Student: The target is a SUKH-3 domain-containing protein from Eubacteriales: MMMKFSEDTKKYLKKYGWSESRKIDTLKYEKKYQEEGYLIFDKALEVLSNFGDLRFSIPEKPIGTTTLHFDVIKTVEDNFKENVEFYESKIGEALLPIGEAYRDYFMIMLSESGKMYGAFDFTLRKEGDTFEEGIEALIYDLETPEIK

The starting design is an 85-residue minibinder: DEDPAEVLEELKEFVKEKEERLEDLPDDSDRDELEEFDKEYDKEMRELYEKFKKVAPDMSERDVDKIFMAPSERFYTLIRKRLRR

Predicted complex (target, then binder):
């Protein structure tokens, strides 16, 4: 799989252990998803084989930084599957929780078609039409639309 | 009439009520019961969120989300502790 990032974005990601060729075993994520009853889809395994377990420091306005991580086990354990099911009903396709941002309260989800979403409890946002767009939206603190 | 600081105080008081009621739930509450408890408050949380956006119209929605969620950090810590049991 080839991720499409700008050169500046690649430099940033590499600071935190990412590389284009990074590929980790996703079996522990698959087992956790199966235990919780999530539908596992190929796009999620592709993304997680490259990004799984990484932890980044991203900007948070007005000053400082916050975390973005792709620890699937922690993400699944921190969040209600019932909330993910509600978000699925709003967007009309399967979702998997893949990470957390903003002090771990913003759940990051990937859809079966590869779109990226994020949620605080009762709000849902489309972060990007692709994982790459969604990552850049978080890194550069871009506005994203709420799904109402 | 209200300013953003006043709406945030309403939110803080509401979240404190949620925290107190969470602590009153039986220790053996299961995952479904905790989820239903959390959802009980979604309507009021949404109303406060919309009110905050109205009184802070120049603030970006991403910043609104971050500011609005900050008072709930302790509540999330408490409910996640129960989920991990």
């Amino acid at each position: 799989m080839m991720m499409k990032f700008s050169e500046d974005t690649k430099k940033y990601l590499k600071k935190y252990g990412w590389s284009e060729s990074r590929k980790i075993d996703t079996l522990k994520y698959e087992k956790k998803y199966q235990e919780e009853g999530y539908l596992i889809f190929d796009k999620a395994l592709e993304v997680l084989s490259n990004f799984g377990d990484l932890r980044f420091s991203i900007p948070e306005k007005p000053i400082g930084t916050t975390t973005l991580h792709f620890d699937v086990i922690k993400t699944v354990e921190d969040n209600f599957k019932e909330n993910v099911e509600f978000y699925e009903s709003k967007i009309g396709e399967a979702l998997l929780p893949i990470g957390e941002a903003y002090r771990d309260y913003f759940m990051i989800m990937l859809s079966e078609s590869g779109k990226m979403y994020g949620a605080f409890d009762f709000t849902l946002r489309k972060e990007g039409d692709t994982f790459e767009e969604g990552i850049e939206a978080l890194i550069y603190d871009l506005e994203t639309p709420e799904i109402k | 009439d209200e300013d953003p600081a006043e709406v945030l105080e309403e939110l803080k008081e509401f979240v404190k009520e949620k925290e107190e009621r969470l602590e009153d739930l039986p220790d053996d509450s299961d995952r479904d019961e905790l989820e239903e408890f959390d959802k009980e408050y979604d309507k009021e949380m949404r109303e406060l969120y919309e009110k905050f956006k109205k009184v802070a119209p120049d603030m970006s929605e991403r910043d609104v989300d971050k500011i609005f969620m900050a008072p709930s950090e302790r509540f999330y810590t408490l409910i996640r502790k129960r989920l991990r049991r």

Where do they meet?

Tutor: The binder's second and third helices lie across the target's aromatic Phe80, Tyr102, Tyr105, Phe120 and Phe122. Among and around them, the target presents acids, including Asp78, Glu82, Asp121 and Asp141, and the basic Arg103 and Arg125. All the structures and binding effects here are computed, and it would take experiments to confirm them.

Student: Each step mutates the incumbent, the best binder so far. What does Tyr49Lys do?

Tutor: Predicted binding is weaker. In helix 2, Tyr49 rests against the target's Phe122 and Thr123 and hydrogen-bonds to its Arg125. Lysine offers only a hydrogen bond to Thr123, and binder Met45 also loses Phe122. The ring probably suits this aromatic patch better than a flexible, charged chain.

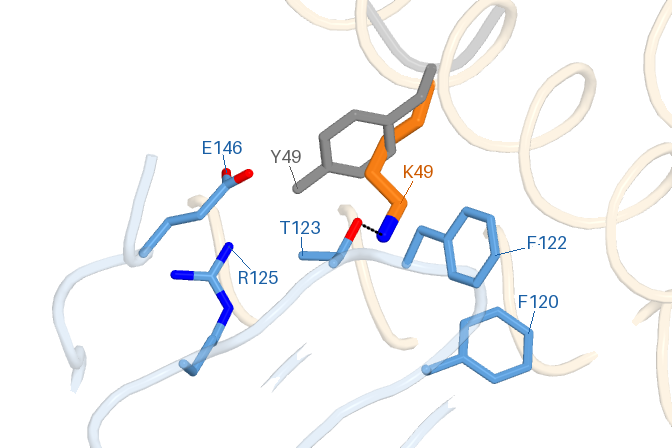
Tyr49Lys is shown with the old side chain in gray, the new in orange, and target residues including Phe122, Thr123 and Arg125 in blue. Only one of the repeated predictions is pictured each time, with dashes for its possible hydrogen bonds; the text goes by what most predictions agree on, which may be fewer bonds.

Student: What about Thr77Ile with Arg84Lys?

Tutor: The pair is computed to be unfavorable. In helix 3, Arg84 forms a salt bridge with target Asp78, which lysine hardly reaches despite having the same charge. Ile77 loses threonine's glancing contact with target Tyr105. The missing bridge is a plausible cause, but neither mutation is tested alone.

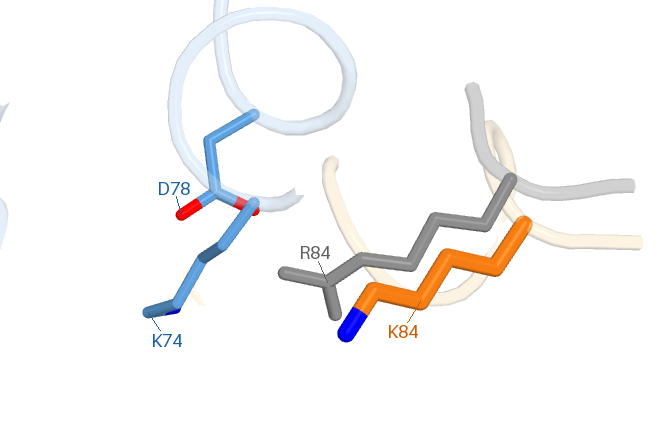
Arg84Lys appears with target Lys74 and Asp78.

Student: And Arg84Pro by itself?

Tutor: It is predicted to bind far more weakly. The bridge to target Asp78 goes, and proline makes no lasting contact in its place. Lacking a backbone amide hydrogen, it may also fray the end of the helix.

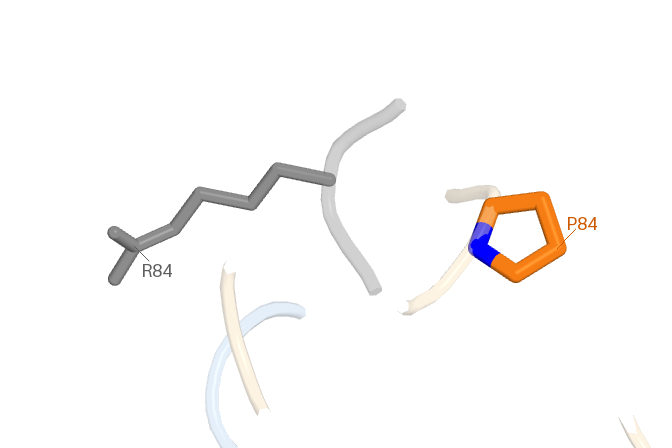
Arg84Pro is shown with the old binder laid onto the new pose and no target residue near enough to draw.

Student: How do Asp32Ala and Leu83Ile fare together?

Tutor: Predicted binding is about the same, so the starting design stays. Ala32 removes an acid near target Glu82 but adds no contact, while Ile83 sits against target Phe80 as leucine does. Elsewhere, binder Arg31 gains a salt bridge to target Glu36, and binder Asp38 and Arg46 lose some packing, so small effects may cancel.

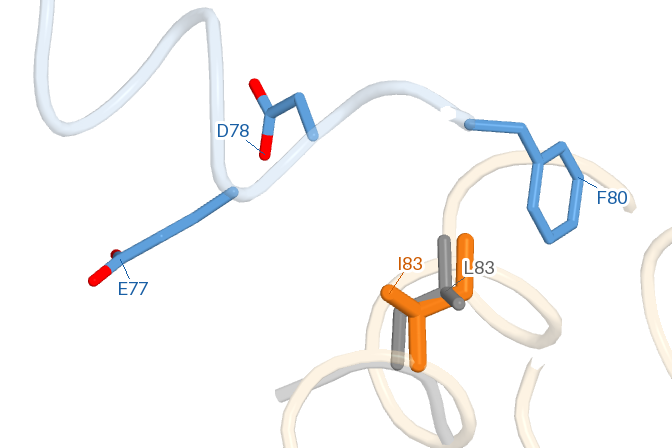
Leu83Ile is drawn beside target Glu77, Asp78 and Phe80.

Student: What happens with Tyr76Ile and Ile79Pro?

Tutor: Predicted binding is much weaker. In the incumbent, Tyr76 lies against target Tyr105 and Asp121, and Ile79 against target Phe80. The variant cannot be placed reliably, so its contacts are unknown. Proline may disrupt helix 3, and losing the tyrosine ring could add to the cost.

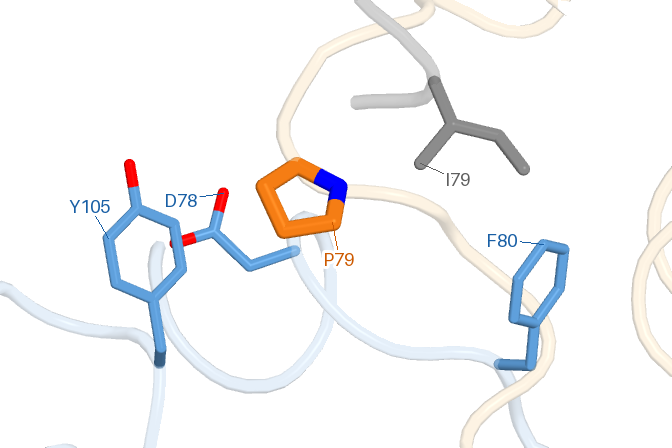
Ile79Pro is shown with the variant laid onto the earlier design's pose, near target Asp78, Phe80 and Tyr105.

Student: And Glu61Leu with Leu83Gln?

Tutor: This step is computed to be unfavorable. Leu61, early in helix 3, keeps the backbone hydrogen bond to target Glu143 but gives up glutamate's salt bridge to target Arg125. Gln83 still meets target Phe80, though a polar amide may suit that ring less well. Either change could be responsible.

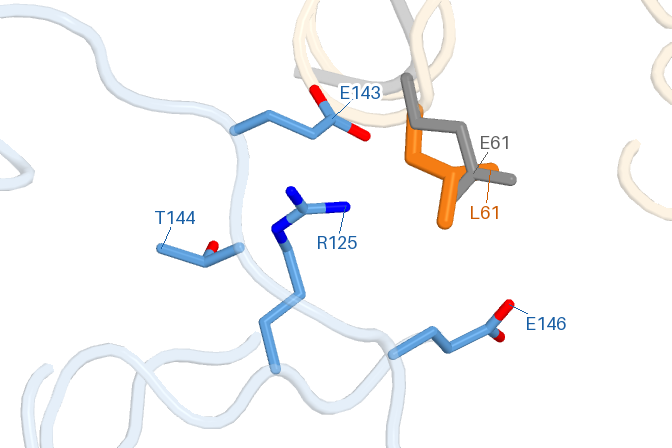
Glu61Leu appears among target Arg125, Glu143, Thr144 and Glu146.

Student: What about Glu61Asp with Thr77Val?

Tutor: That variant is predicted to bind more weakly. Asp61 keeps both the bridge and the backbone bond, but its shorter chain puts negative charge near target Glu143. Val77 no longer brushes target Tyr105, and binder Glu73 loses its backbone hydrogen bond to that tyrosine. Repulsion or a looser fit could explain it.

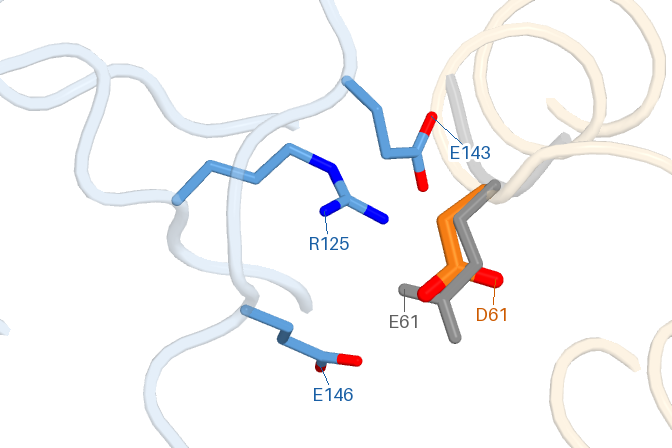
Glu61Asp is shown with target Arg125, Glu143 and Glu146.

Student: What does Asp42Ala do?

Tutor: Predicted binding is stronger, and this becomes the incumbent. Asp42, in helix 2, holds a negative charge close to target Asp121, whereas alanine simply nestles against that residue. Relief of repulsion is the likely benefit. Binder Met69 also gains contact with target Tyr105 and Phe122.

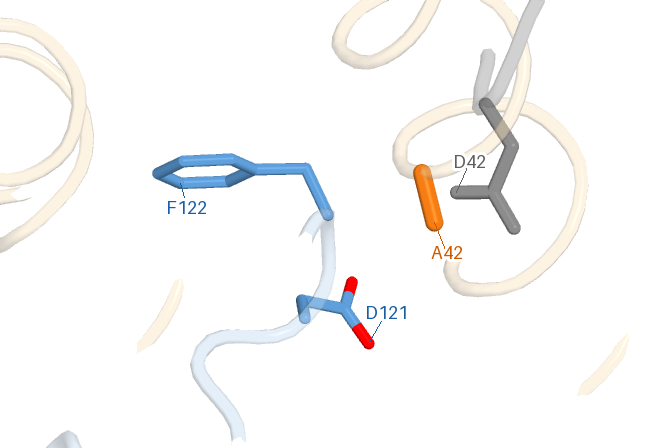
Asp42Ala is drawn next to target Asp121 and Phe122.

Student: With Ala42 carried forward, how do Arg46His and Glu73Ser fare?

Tutor: They are computed to be strongly unfavorable. Arg46 bridges to target Glu146 and hydrogen-bonds to the backbone of target Phe122; histidine instead leans on Phe122 and bonds to neighboring Thr123. Ser73 still touches target Tyr105 but loses the backbone bond to it, along with glutamate's bridge to target Arg103. The lost charge pairs probably matter, in unknown shares.

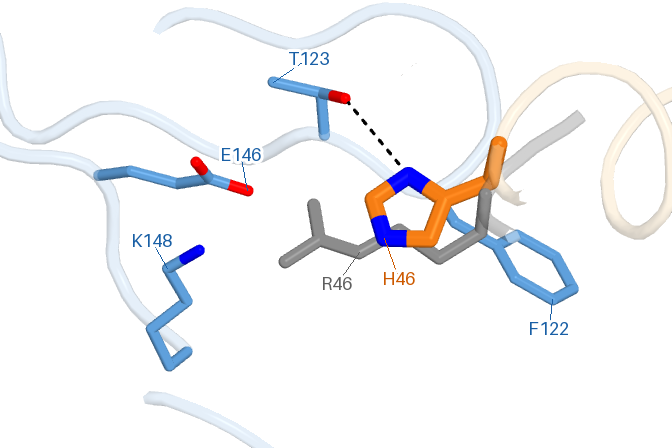
Arg46His appears with target Phe122, Thr123, Glu146 and Lys148.

Student: And Lys66Gly with Phe68Tyr?

Tutor: Predicted binding is weaker. Gly66 gives up lysine's packing against target Tyr102 and its bridge to target Asp141, and may loosen helix 3. The ring at 68 leaves the target's Phe122 for its Tyr105, Phe120 and Asp121, hydrogen-bonding to the aspartate. Those new contacts apparently do not cover the pair's losses.

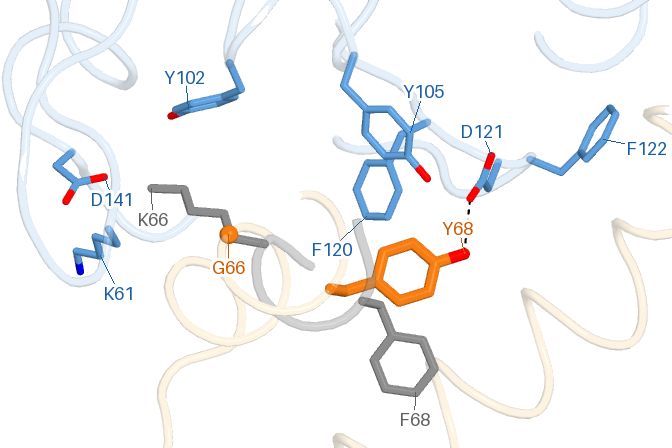
Phe68Tyr and Lys66Gly are shown with target residues including Tyr102, Tyr105, Asp121, Phe122 and Asp141.

Student: What about Ala42Arg?

Tutor: It is predicted to bind far more weakly. Alanine touches only target Asp121, while arginine also reaches the target's Phe86 and Phe122 and hydrogen-bonds to its Asn83 and Asp121 backbone. These contacts do not explain the result. Perhaps confining a large, charged side chain here costs more than they return.

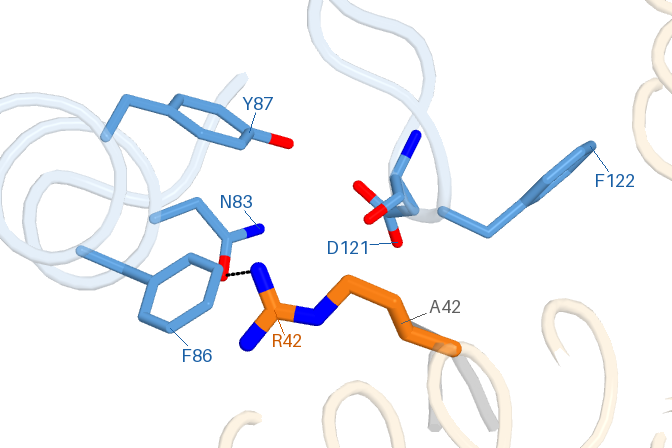
Ala42Arg is drawn among target Asn83, Phe86, Tyr87, Asp121 and Phe122.

Student: How about Arg31Tyr with Asp38His?

Tutor: This variant is predicted to bind more tightly and becomes the incumbent. In helix 2, Tyr31 trades arginine's salt bridge with target Glu82 for a hydrogen bond, and lies against both Glu82 and target Phe80. His38 keeps aspartate's contact with Phe80 and drops a bond to target Asn83, but hydrogen-bonds to target Asp121 instead of facing it with a like charge. Added packing and reduced repulsion may both help; the step cannot separate them.

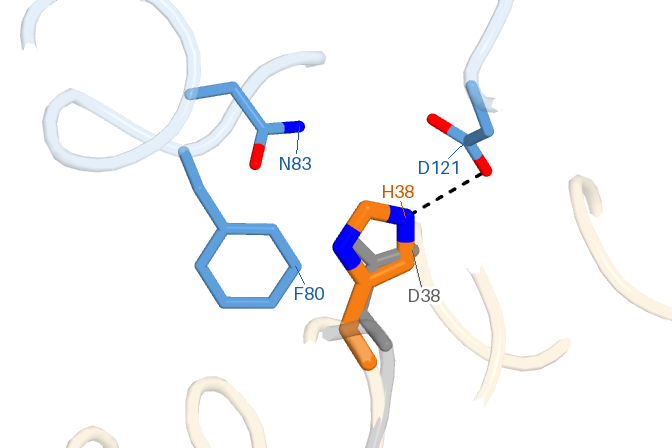
Asp38His appears with target Phe80, Asn83 and Asp121.

Student: The incumbent now carries Tyr31, His38 and Ala42. What does Leu34Phe do?

Tutor: It is computed to be unfavorable. Both side chains meet target Phe80, so the local contacts give no clear reason. The larger ring may shift the binder, since its Glu50 loses a bridge to target Lys148 and its Asp65 loses contact with target Phe122.

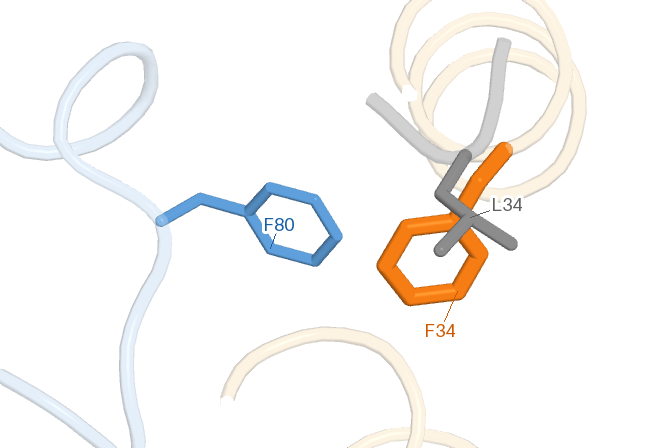
Leu34Phe is shown beside target Phe80.

Student: And Glu35Leu?

Tutor: Predicted binding is essentially unchanged, and Glu35 stays. Leucine preserves the packing against target Phe80 and Glu82 while removing a like charge near the latter. Apparently not every close pair of acids is costly.

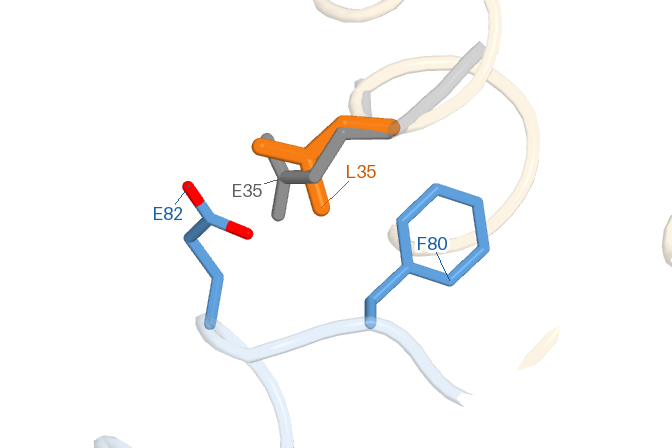
Glu35Leu is drawn with target Phe80 and Glu82.

Student: What happens when Ser29Ile accompanies Tyr49Lys?

Tutor: Predicted binding is much weaker. Loop position 29 makes no steady contact either way. Lys49 again keeps only a bond to target Thr123, losing tyrosine's contacts with target Phe122 and Arg125. That echoes the single mutation, though the larger drop could reflect Ile29 or the changed incumbent.

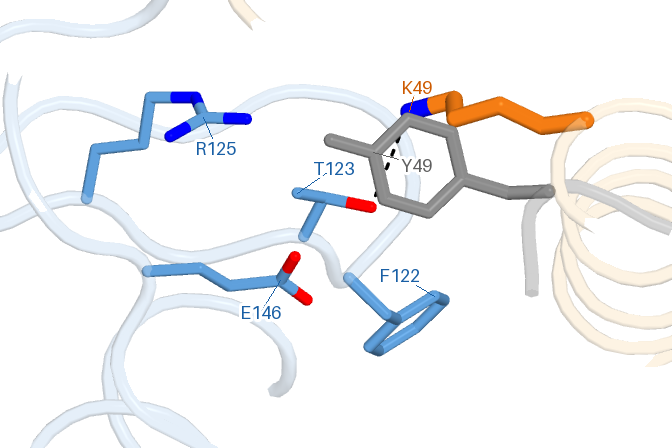
Tyr49Lys appears with target Phe122, Thr123, Arg125 and Glu146.

Student: And Arg46His with Glu73Ser on this incumbent?

Tutor: The pair is again computed to be unfavorable, though less severely. Here Arg46 only rests against target Phe122, as histidine does, so there may be less to lose. Ser73 keeps touching target Tyr105 but forfeits the bridge to target Arg103, a loss common to both steps.

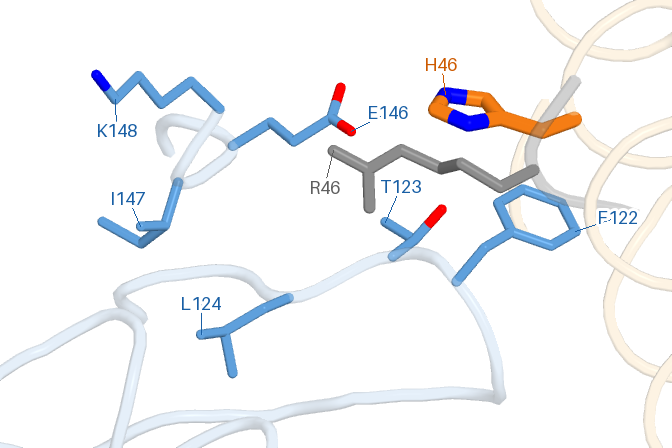
Arg46His is shown near target residues including Phe122, Thr123, Glu146 and Lys148.

Student: Which design comes out best overall?

Tutor: The one carrying Arg31Tyr, Asp38His and Asp42Ala. It is predicted to bind more tightly than the start, with a confidently modelled interface: DEDPAEVLEELKEFVKEKEERLEDLPDDSDYDELEEFHKEYAKEMRELYEKFKKVAPDMSERDVDKIFMAPSERFYTLIRKRLRR

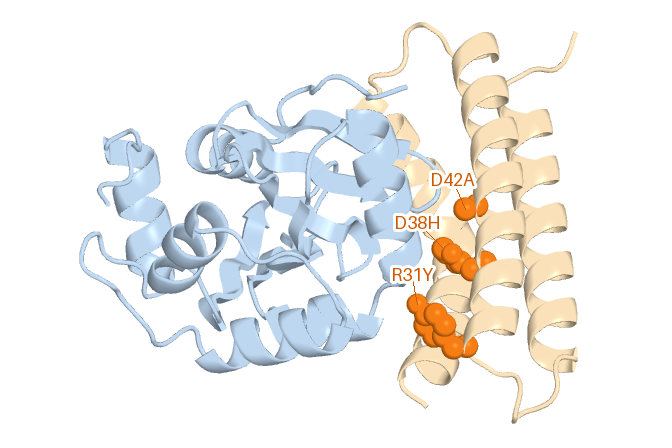
The whole final complex has the target in pale blue and the binder in pale orange, with Tyr31, His38 and Ala42 as orange spheres.

Student: So what does this target want from a binder?

Tutor: The predictions favor covering its aromatic residues with hydrophobic and aromatic side chains. The binder's Tyr31, Leu34, Ile79 and Leu83 surround target Phe80, while its Met45, Tyr49, Phe68, Met69 and Tyr76 spread over target Tyr105, Phe120 and Phe122. Near target Asp121, they favor replacing acids: a small, neutral alanine at 42, and a hydrogen-bonding histidine at 38, tested only alongside Tyr31.

Around that core, the favored design pairs opposite charges. Binder Glu61 and Asp65 meet target Arg125, binder Glu73 meets target Arg103, binder Arg62 and Lys66 meet target Asp141, and binder Arg80 and Arg84 meet target Asp78. Reach may matter as well as charge at 61 and 84, although that evidence comes from paired mutations.

The predictions argue against proline in helix 3, lysine at 49, arginine at 42, phenylalanine at 34, and combinations that strip salt bridges from helix 3. As position 42 suggests, a side chain that fits its surroundings can do more for predicted binding than one that makes more contacts.